The antibody Fv considered here covers a surface near the N-terminus of the ubiquitin-conjugating enzyme variant MMS2. This surface consists of a helix, on which hydrophobic side chains lie beside a run of glutamates, and the loops around it. All structures and effects on binding described below are computed rather than measured, and they may be mistaken.

The target sequence is: MSKVPRNFRLLEELEKGEKGFGPESCSYGLADSDDITMTKWNGTILGPPHSNHENRIYSLSIDCGPNYPDSPPKVTFISKINLPCVNPTTGEVQTDFHTLRDWKRAYTMETLLLDLRKEMATPANKKLRQPKEGETF

The starting design is: VH: EVQLVQSGAEVKKPGESLKISCKGSGYTFTNYAIAWVRQMPGKGLEWMGMILISELYARYSPSFQGQVTISADKSITTAYLQWSSLKASDTAMYYCARRRFLRSRIEDYWGQGTLVTVSS VL: DIVMTQTPLSSPVTLGQPASISCRSSQSLRVRNGDTFLSWLQQRPGQPPRLLIYKVSNRYSGVPDRFSGSGAGTDFTLKISRVEAEDVGVYYCMQSSLLLDTFGGGTKVEIK

The predicted pose of the binder on its target:
Amino acid sequence: MSKVPRNFRLLEELEKGEKGFGPESCSYGLADSDDITMTKWNGTILGPPHSNHENRIYSLSIDCGPNYPDSPPKVTFISKINLPCVNPTTGEVQTDFHTLRDWKRAYTMETLLLDLRKEMATPANKKLRQPKEGETF
Amino acid sequence: EVQLVQSGAEVKKPGESLKISCKGSGYTFTNYAIAWVRQMPGKGLEWMGMILISELYARYSPSFQGQVTISADKSITTAYLQWSSLKASDTAMYYCARRRFLRSRIEDYWGQGTLVTVSS
Amino acid sequence: DIVMTQTPLSSPVTLGQPASISCRSSQSLRVRNGDTFLSWLQQRPGQPPRLLIYKVSNRYSGVPDRFSGSGAGTDFTLKISRVEAEDVGVYYCMQSSLLLDTFGGGTKVEIK
Repeated sequence: MSKVPRNFRLLEELEKGEKGFGPESCSYGLADSDDITMTKWNGTILGPPHSNHENRIYSLSIDCGPNYPDSPPKVTFISKINLPCVNPTTGEVQTDFHTLRDWKRAYTMETLLLDLRKEMATPANKKLRQPKEGETF
Repeated sequence: EVQLVQSGAEVKKPGESLKISCKGSGYTFTNYAIAWVRQMPGKGLEWMGMILISELYARYSPSFQGQVTISADKSITTAYLQWSSLKASDTAMYYCARRRFLRSRIEDYWGQGTLVTVSS
Repeated sequence: DIVMTQTPLSSPVTLGQPASISCRSSQSLRVRNGDTFLSWLQQRPGQPPRLLIYKVSNRYSGVPDRFSGSGAGTDFTLKISRVEAEDVGVYYCMQSSLLLDTFGGGTKVEIK
């Protein structure tokens, strides 16, 4: 009855992503399929409808450090986005974003990507002027 | 070079415990998993589960969950398959195999097998 | 659970003639990145299994080129172009996920 260790948890997340059991609006996968530590990941988010993010595909870098999932991953947008929880210079998702701030071991990369997508669609954010599509940080 | 050497044959009675071993050599033990496979007399192969050596954490096929324990000792590069209470239906050949778990998901090297016979 | 079904159960073959073994999965084995983790194993009489083919069609090191694999989705085939006496044994297909493998029921190849 021990807690699932980091690498097994990451294998479970990878398997879910590979089988397509996650939402179609978000995806993630290993950046280096030969890295047995499974530290570096790529993520994507499809911008939600009825927002200025609509139909854009956002690429993200996700870094699952040695204490994942007890600690949250480091998350950085590669695609430019105007979103208050994202540093406008570096693309890094700020640690006070509620998913990272209130991180629990039960949260996953899927949880994080879905919560970021929901953040894009909030009344405060859905009408924010967005950078030119295709630009990167 | 890569070798998996299993412990010798066992003759047991129902209700007894048993722990059989699989010693790996010729490779970095912690970079791989060890899988266990059952073959009942005259039958095909059944995948039982595996242990990720780096974390000493096992995952079981649903049919074997709760029926056996898979474990390992990194310091002597050895994996184990263990029963707390054997049944006659546990009579089988048991193989261990080195398993890759990311880009290639194969059992590339196999042990010689351990025959377990459980009878009154 | 993925079910792997092999046909035929037994394949008696004249020495030097081809053999063909089919394997069908209950669901597609292709993952999102395009890989298909389907392997073929050989078990000669009295020996442990050994790997022949991985990822549908890649021969493992030391496997003669008379062995070939093909297929996609749910249907896969192992072919032996010219059966030799040493090829007698049972052949298994196997699907692999990250955390779970499943064998087919096996196909016995024998010389008639």

Residues are numbered sequentially along each chain. Each variant is made from, and compared with, the working design, meaning the best design up to that point.

## Light-chain L98T

Light-chain Leu98, in CDR-L3, rests against target Leu14 and Glu15 on the helix. With L98T, predicted affinity is higher, and the variant becomes the working design. Threonine keeps only the contact with Glu15. Elsewhere, light-chain Ser97 loses its hydrogen bond to that glutamate, and heavy-chain Met50 comes to touch target Phe8. A smaller, more polar side chain may suit this acidic spot, although the contacts alone do not explain the gain.

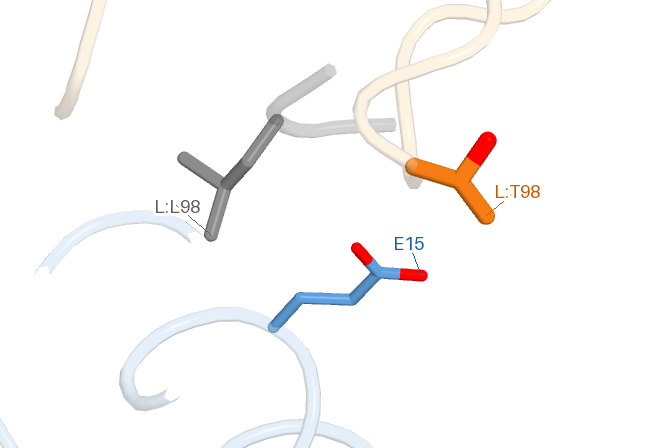
Light-chain L98T beside target Glu15, with the old binder laid onto the new pose, the old side chain in gray, the new one in orange and the target in blue. In every panel, a dashed line is a polar contact in that particular model; the text follows the consensus of the predictions, so the two can differ.

## Light-chain R30L

R30L replaces light-chain Arg30, a CDR-L1 residue with no persistent contact with the target. Predicted affinity is essentially unchanged, and the working design keeps arginine. Leucine also makes no lasting contact, which probably explains why the loss of charge matters so little.

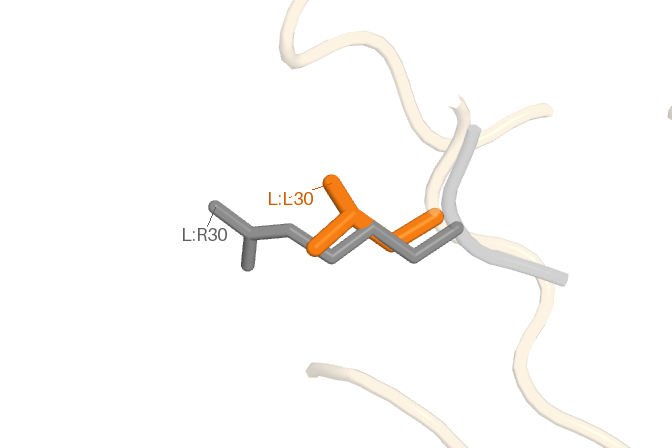
Light-chain R30L, with no target residue near enough to be drawn.

## Light-chain R32S

Light-chain Arg32, in CDR-L1, lies against target Glu18, Lys19 and Gly20 at the end of the helix, and its backbone hydrogen-bonds to that of Glu18. The R32S variant comes out far behind in the prediction and is set aside. No reliable binding pose emerges. Serine could in principle make the same backbone bond, so the long, positively charged side chain seems to be what is missed.

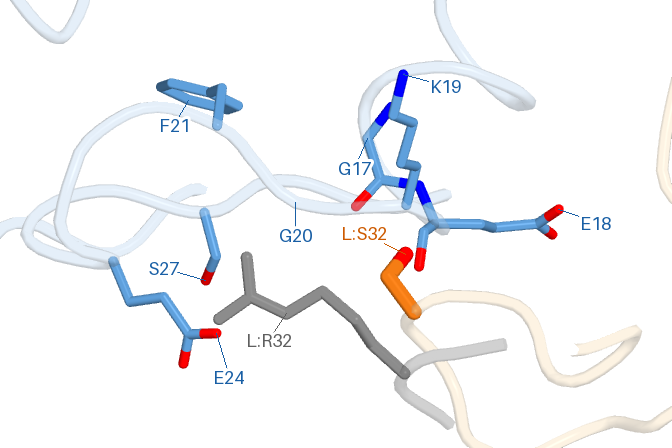
Light-chain R32S laid onto the earlier design's pose, near target Glu18, Lys19, Gly20 and Glu24.

## Light-chain L99V

L99V shortens light-chain Leu99, which extends from CDR-L3 to target Phe8, Leu11 and Glu12. Predicted affinity is much lower, and leucine stays. The variant cannot be placed on the target with confidence. Valine is also hydrophobic, but it branches closer to the backbone and probably cannot reach across this part of the helix.

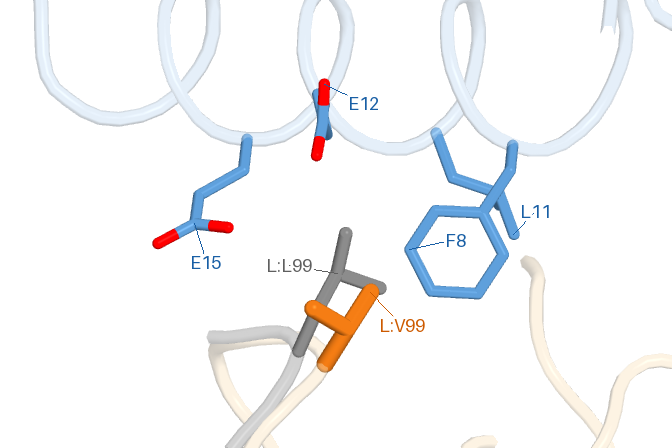
Light-chain L99V with target Phe8, Leu11, Glu12 and Glu15.

## Light-chain R32Q

R32Q puts glutamine in place of light-chain Arg32, the residue covering target Glu18 to Gly20. The modelled interface deteriorates, and the change is not kept. The antibody adopts a different pose, in which the glutamine hydrogen-bonds to target Ser79 and the backbone of Gly134 and leans on Ser79 and Thr136. These contacts belong to another site, suggesting that a neutral amide does not hold the loop at the helix end.

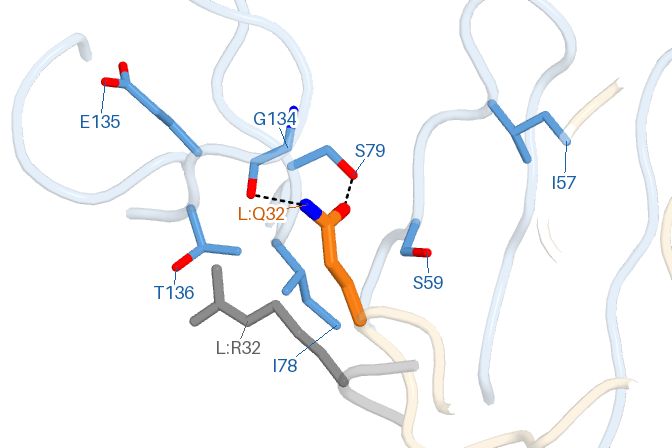
Light-chain R32Q near target Ser79, Gly134 and Thr136, with the old binder laid onto the new pose.

## Heavy-chain R105V

Heavy-chain Arg105, in CDR-H3, forms a salt bridge with target Glu18. After R105V, predicted affinity is far lower, so arginine is retained. The variant has no dependable pose. A short, uncharged valine cannot pair with the glutamate, and the size of the loss suggests that this pairing helps position the antibody.

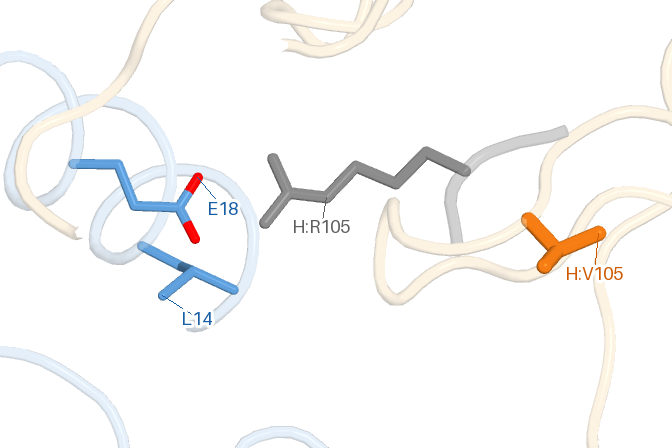
Heavy-chain R105V with target Leu14 and Glu18.

## Heavy-chain R59L

R59L alters heavy-chain Arg59 in CDR-H2, which lies against target Phe8 and makes a salt bridge with Glu12. The modelled interface deteriorates sharply, and the variant is dropped. Its placement on the target is uncertain. Arginine offers both an aliphatic stem for the aromatic ring and a charged tip for the carboxylate, and the purely hydrophobic leucine is apparently no substitute for that combination.

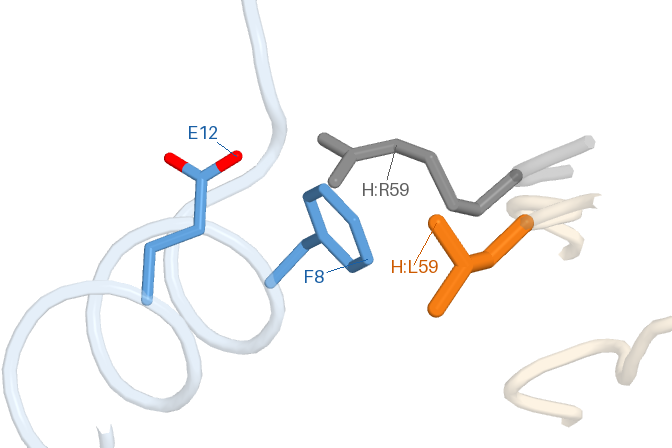
Heavy-chain R59L with target Phe8 and Glu12.

## Heavy-chain N31W

Heavy-chain Asn31, in CDR-H1, touches target Ile36 in a loop beyond the helix. N31W comes out far behind in the prediction, leaving asparagine in place. No well-defined complex is obtained. Although tryptophan can pair well with isoleucine, its indole ring may be too large for the space available here.

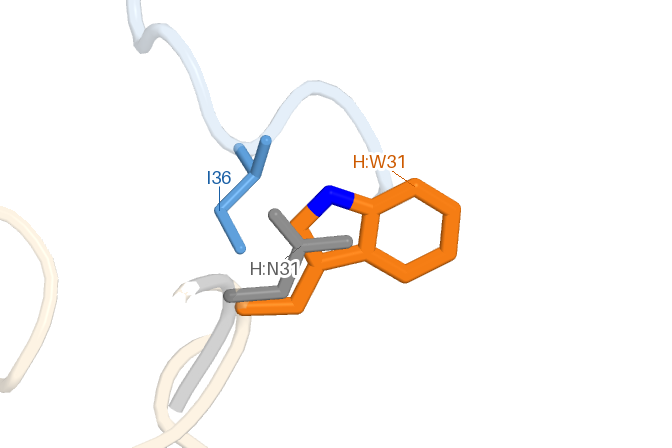
Heavy-chain N31W beside target Ile36.

## Heavy-chain L102H

Heavy-chain Leu102, in CDR-H3, nestles among target Leu30, Ser33, Ile36 and Met38. With L102H, predicted affinity is lower, and the change is discarded. Histidine still touches Ile36 and hydrogen-bonds to the backbone of target Asp35, but gives up the other contacts. Heavy-chain Arg103 now presses against target Asp34, while heavy-chain Met50 leaves target Phe8. The new polar bond apparently does not repay the lost hydrophobic packing.

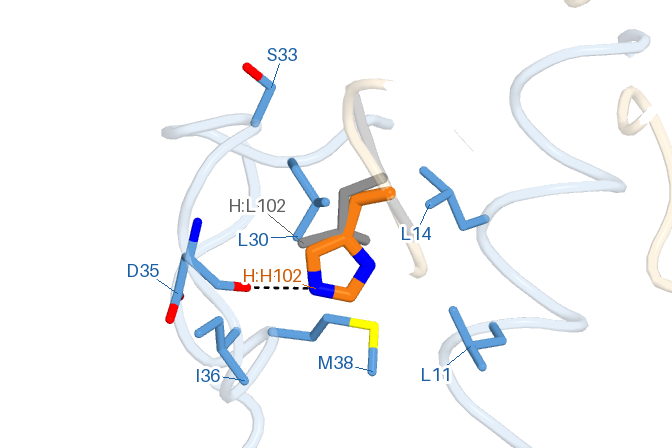
Heavy-chain L102H among target Leu30, Ser33, Asp35, Ile36 and Met38.

## Heavy-chain L102Q

L102Q places a flexible amide where heavy-chain Leu102 meets target Leu30, Ser33, Ile36 and Met38. The variant comes out behind in the prediction, and leucine remains. Glutamine hydrogen-bonds to the backbone of target Asp35 and Ile36 and stays against Ile36. Like histidine, it loses Leu30 and Met38, supporting the inference that this patch is better served by a nonpolar side chain than by added hydrogen bonds.

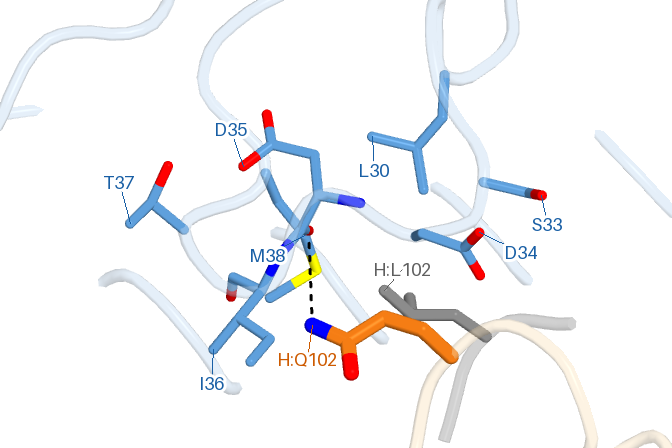
Heavy-chain L102Q among target Leu30, Asp35, Ile36 and Met38.

## Light-chain R32N

R32N substitutes asparagine for light-chain Arg32, with its backbone bond to target Glu18 and its contacts along Glu18 to Gly20. Predicted affinity is much lower, and the working design is unaltered. The antibody finds no convincing pose. Serine, glutamine and asparagine are all shorter than arginine and all neutral, so reach, charge or both may be needed at this position.

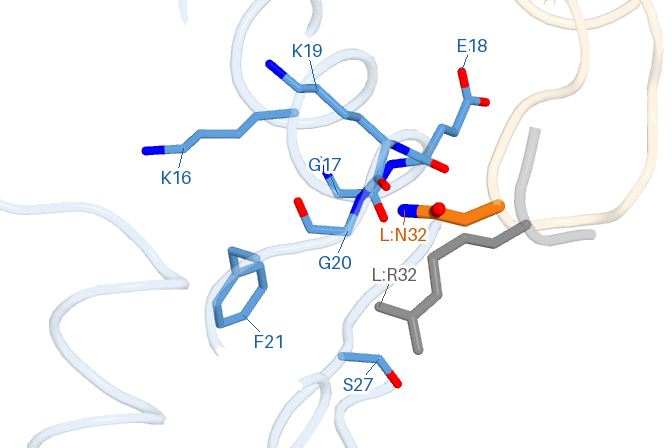
Light-chain R32N laid onto the earlier design's pose, near target Gly17, Glu18, Lys19 and Gly20.

## Light-chain T98H

Light-chain Thr98, adopted earlier, sits against target Glu15. On the change T98H, the modelled interface deteriorates greatly, and threonine is kept. Histidine touches target Lys19 instead, and the neighbouring light-chain Leu99 loses its contact with target Phe8. With threonine ahead of leucine and far ahead of histidine, the position seems to prefer a compact residue, and a rigid ring may unsettle CDR-L3.

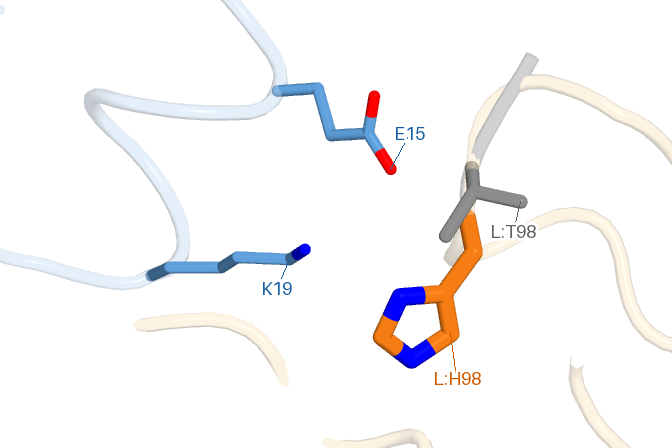
Light-chain T98H with target Glu15 and Lys19.

## Heavy-chain Y57L

Heavy-chain Tyr57, in CDR-H2, spans target Val4, Pro5 and Phe8, where the N-terminal loop enters the helix. Y57L falls far behind in the prediction and is not carried forward. The pose changes, with the leucine against target Glu54. A flat aromatic ring is a good partner for proline and phenylalanine, and leucine probably lacks the breadth to maintain the original arrangement.

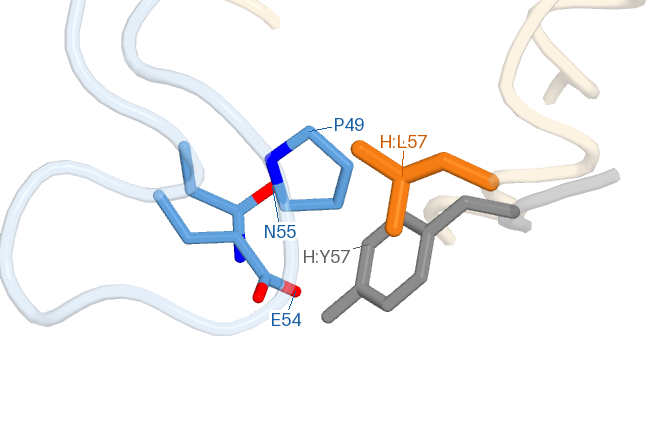
Heavy-chain Y57L near target Pro49, Glu54 and Asn55, with the old binder laid onto the new pose.

## Heavy-chain I106A

I106A trims heavy-chain Ile106, a CDR-H3 residue that does not consistently touch the target. The variant comes out about level in the prediction, and isoleucine stays. Alanine likewise has no stable contact. Heavy-chain Met50 loses touch with target Phe8, which suggests that neither this contact nor the bulk of the isoleucine contributes much.

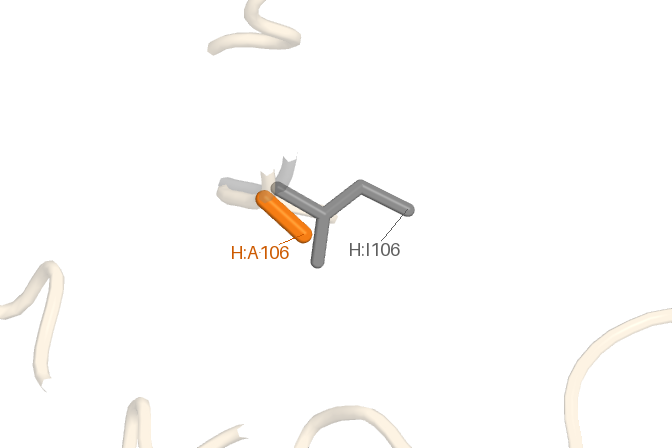
Heavy-chain I106A, with no target residue close enough to be shown.

## Heavy-chain F101L

Heavy-chain Phe101, in CDR-H3, contacts target Leu11 on the helix. With F101L the modelled interface improves, and the change joins light-chain L98T in the working design. The new leucine only grazes Leu11, so added contact does not account for the result. The smaller side chain may let the loop settle more easily.

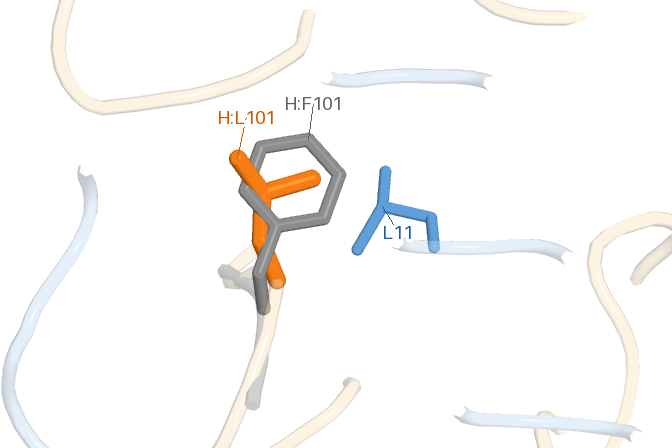
Heavy-chain F101L beside target Leu11.

## Heavy-chain R103G

R103G removes the side chain of heavy-chain Arg103, which forms a salt bridge from CDR-H3 to target Asp34. The variant comes out ahead in the prediction and becomes the working design. The salt bridge is gone, and glycine merely brushes target Ser33, leaving the gain unexplained by contacts. Possibly an ion pair with this target loop is worth little, while glycine allows a more favorable backbone conformation next to heavy-chain Leu102.

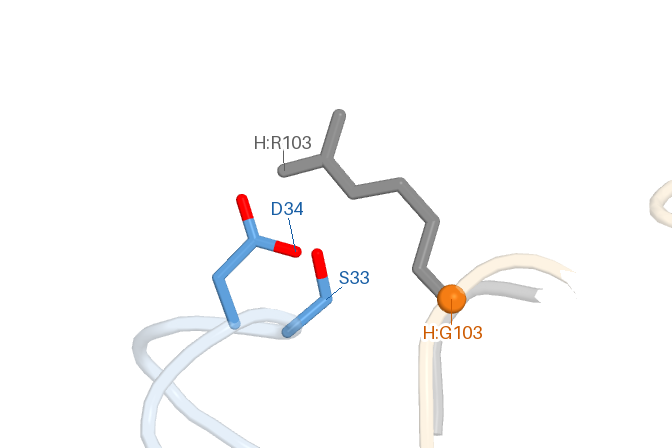
Heavy-chain R103G with target Ser33 and Asp34.

## Heavy-chain L52Y

Heavy-chain Leu52, in CDR-H2, lies against target Asn7 and Phe8. Predicted affinity is lower with L52Y, and leucine is retained. Tyrosine preserves those contacts and adds a hydrogen bond to Asn7, but heavy-chain Glu55 loses its hydrogen bond to the backbone of target Arg6. The larger ring may nudge that glutamate away from the start of the helix, where free backbone amides suit a carboxylate.

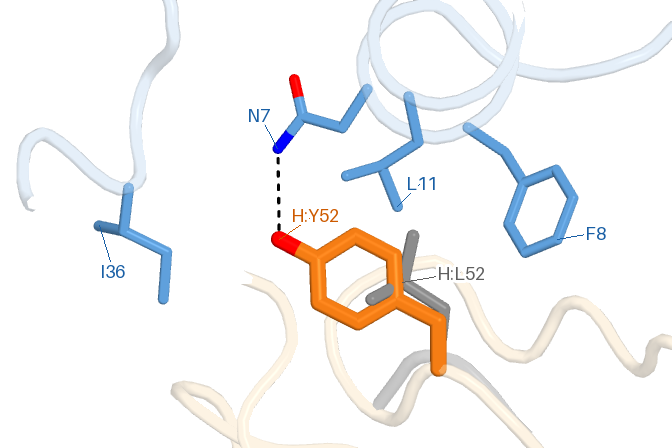
Heavy-chain L52Y with target Asn7, Phe8, Leu11 and Ile36.

## The resulting design

The best design carries light-chain L98T together with heavy-chain F101L and R103G. It comes out far ahead of the starting design in the prediction, and its interface is modelled with confidence.

Its sequence is: VH: EVQLVQSGAEVKKPGESLKISCKGSGYTFTNYAIAWVRQMPGKGLEWMGMILISELYARYSPSFQGQVTISADKSITTAYLQWSSLKASDTAMYYCARRRLLGSRIEDYWGQGTLVTVSS VL: DIVMTQTPLSSPVTLGQPASISCRSSQSLRVRNGDTFLSWLQQRPGQPPRLLIYKVSNRYSGVPDRFSGSGAGTDFTLKISRVEAEDVGVYYCMQSSTLLDTFGGGTKVEIK

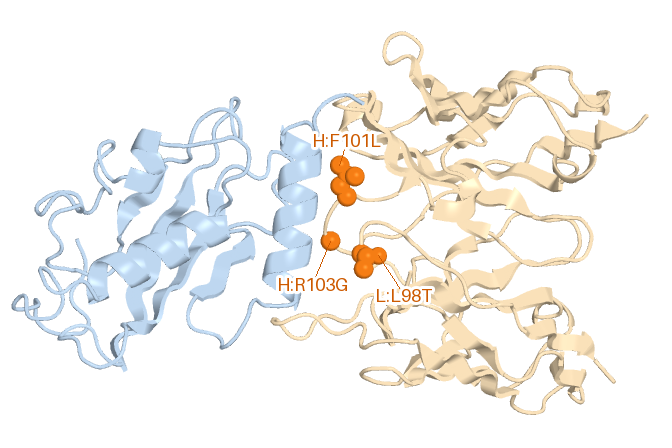
The whole final complex, with the target in pale blue, the binder in pale orange and the side chains that differ from the start as orange spheres.

## What the target asks of a binder

The predictions favor long, positively charged side chains facing the acidic residues in and just beyond the helix. Heavy-chain Arg59 pairs with target Glu12, and heavy-chain Arg105 with target Glu18. Light-chain Arg32 covers the helix end and, in the final model, also forms a salt bridge with target Glu24. Every neutral replacement tried at these positions lowers predicted affinity, whereas the salt bridge to target Asp34 appears dispensable.

They also favor well-fitted hydrophobic residues. Around target Phe8, these are an aromatic ring at heavy-chain position 57 and leucines at heavy-chain 52 and light-chain 99. Heavy-chain Leu102 serves the separate patch formed by target Leu30, Ile36 and Met38. Heavy-chain Glu55 hydrogen-bonds to the target backbone at the start of the helix and seems worth preserving, although no variant tests it directly.

Beside these anchors, smaller residues fare better in the models: threonine at light-chain 98, leucine at heavy-chain 101 and glycine at heavy-chain 103. The changes tried at light-chain 30 and heavy-chain 106 make little difference. The predictions argue against introducing bulky rings at heavy-chain 31, heavy-chain 52 or light-chain 98, shortening light-chain Leu99, or trading the nonpolar contacts of heavy-chain Leu102 for hydrogen bonds.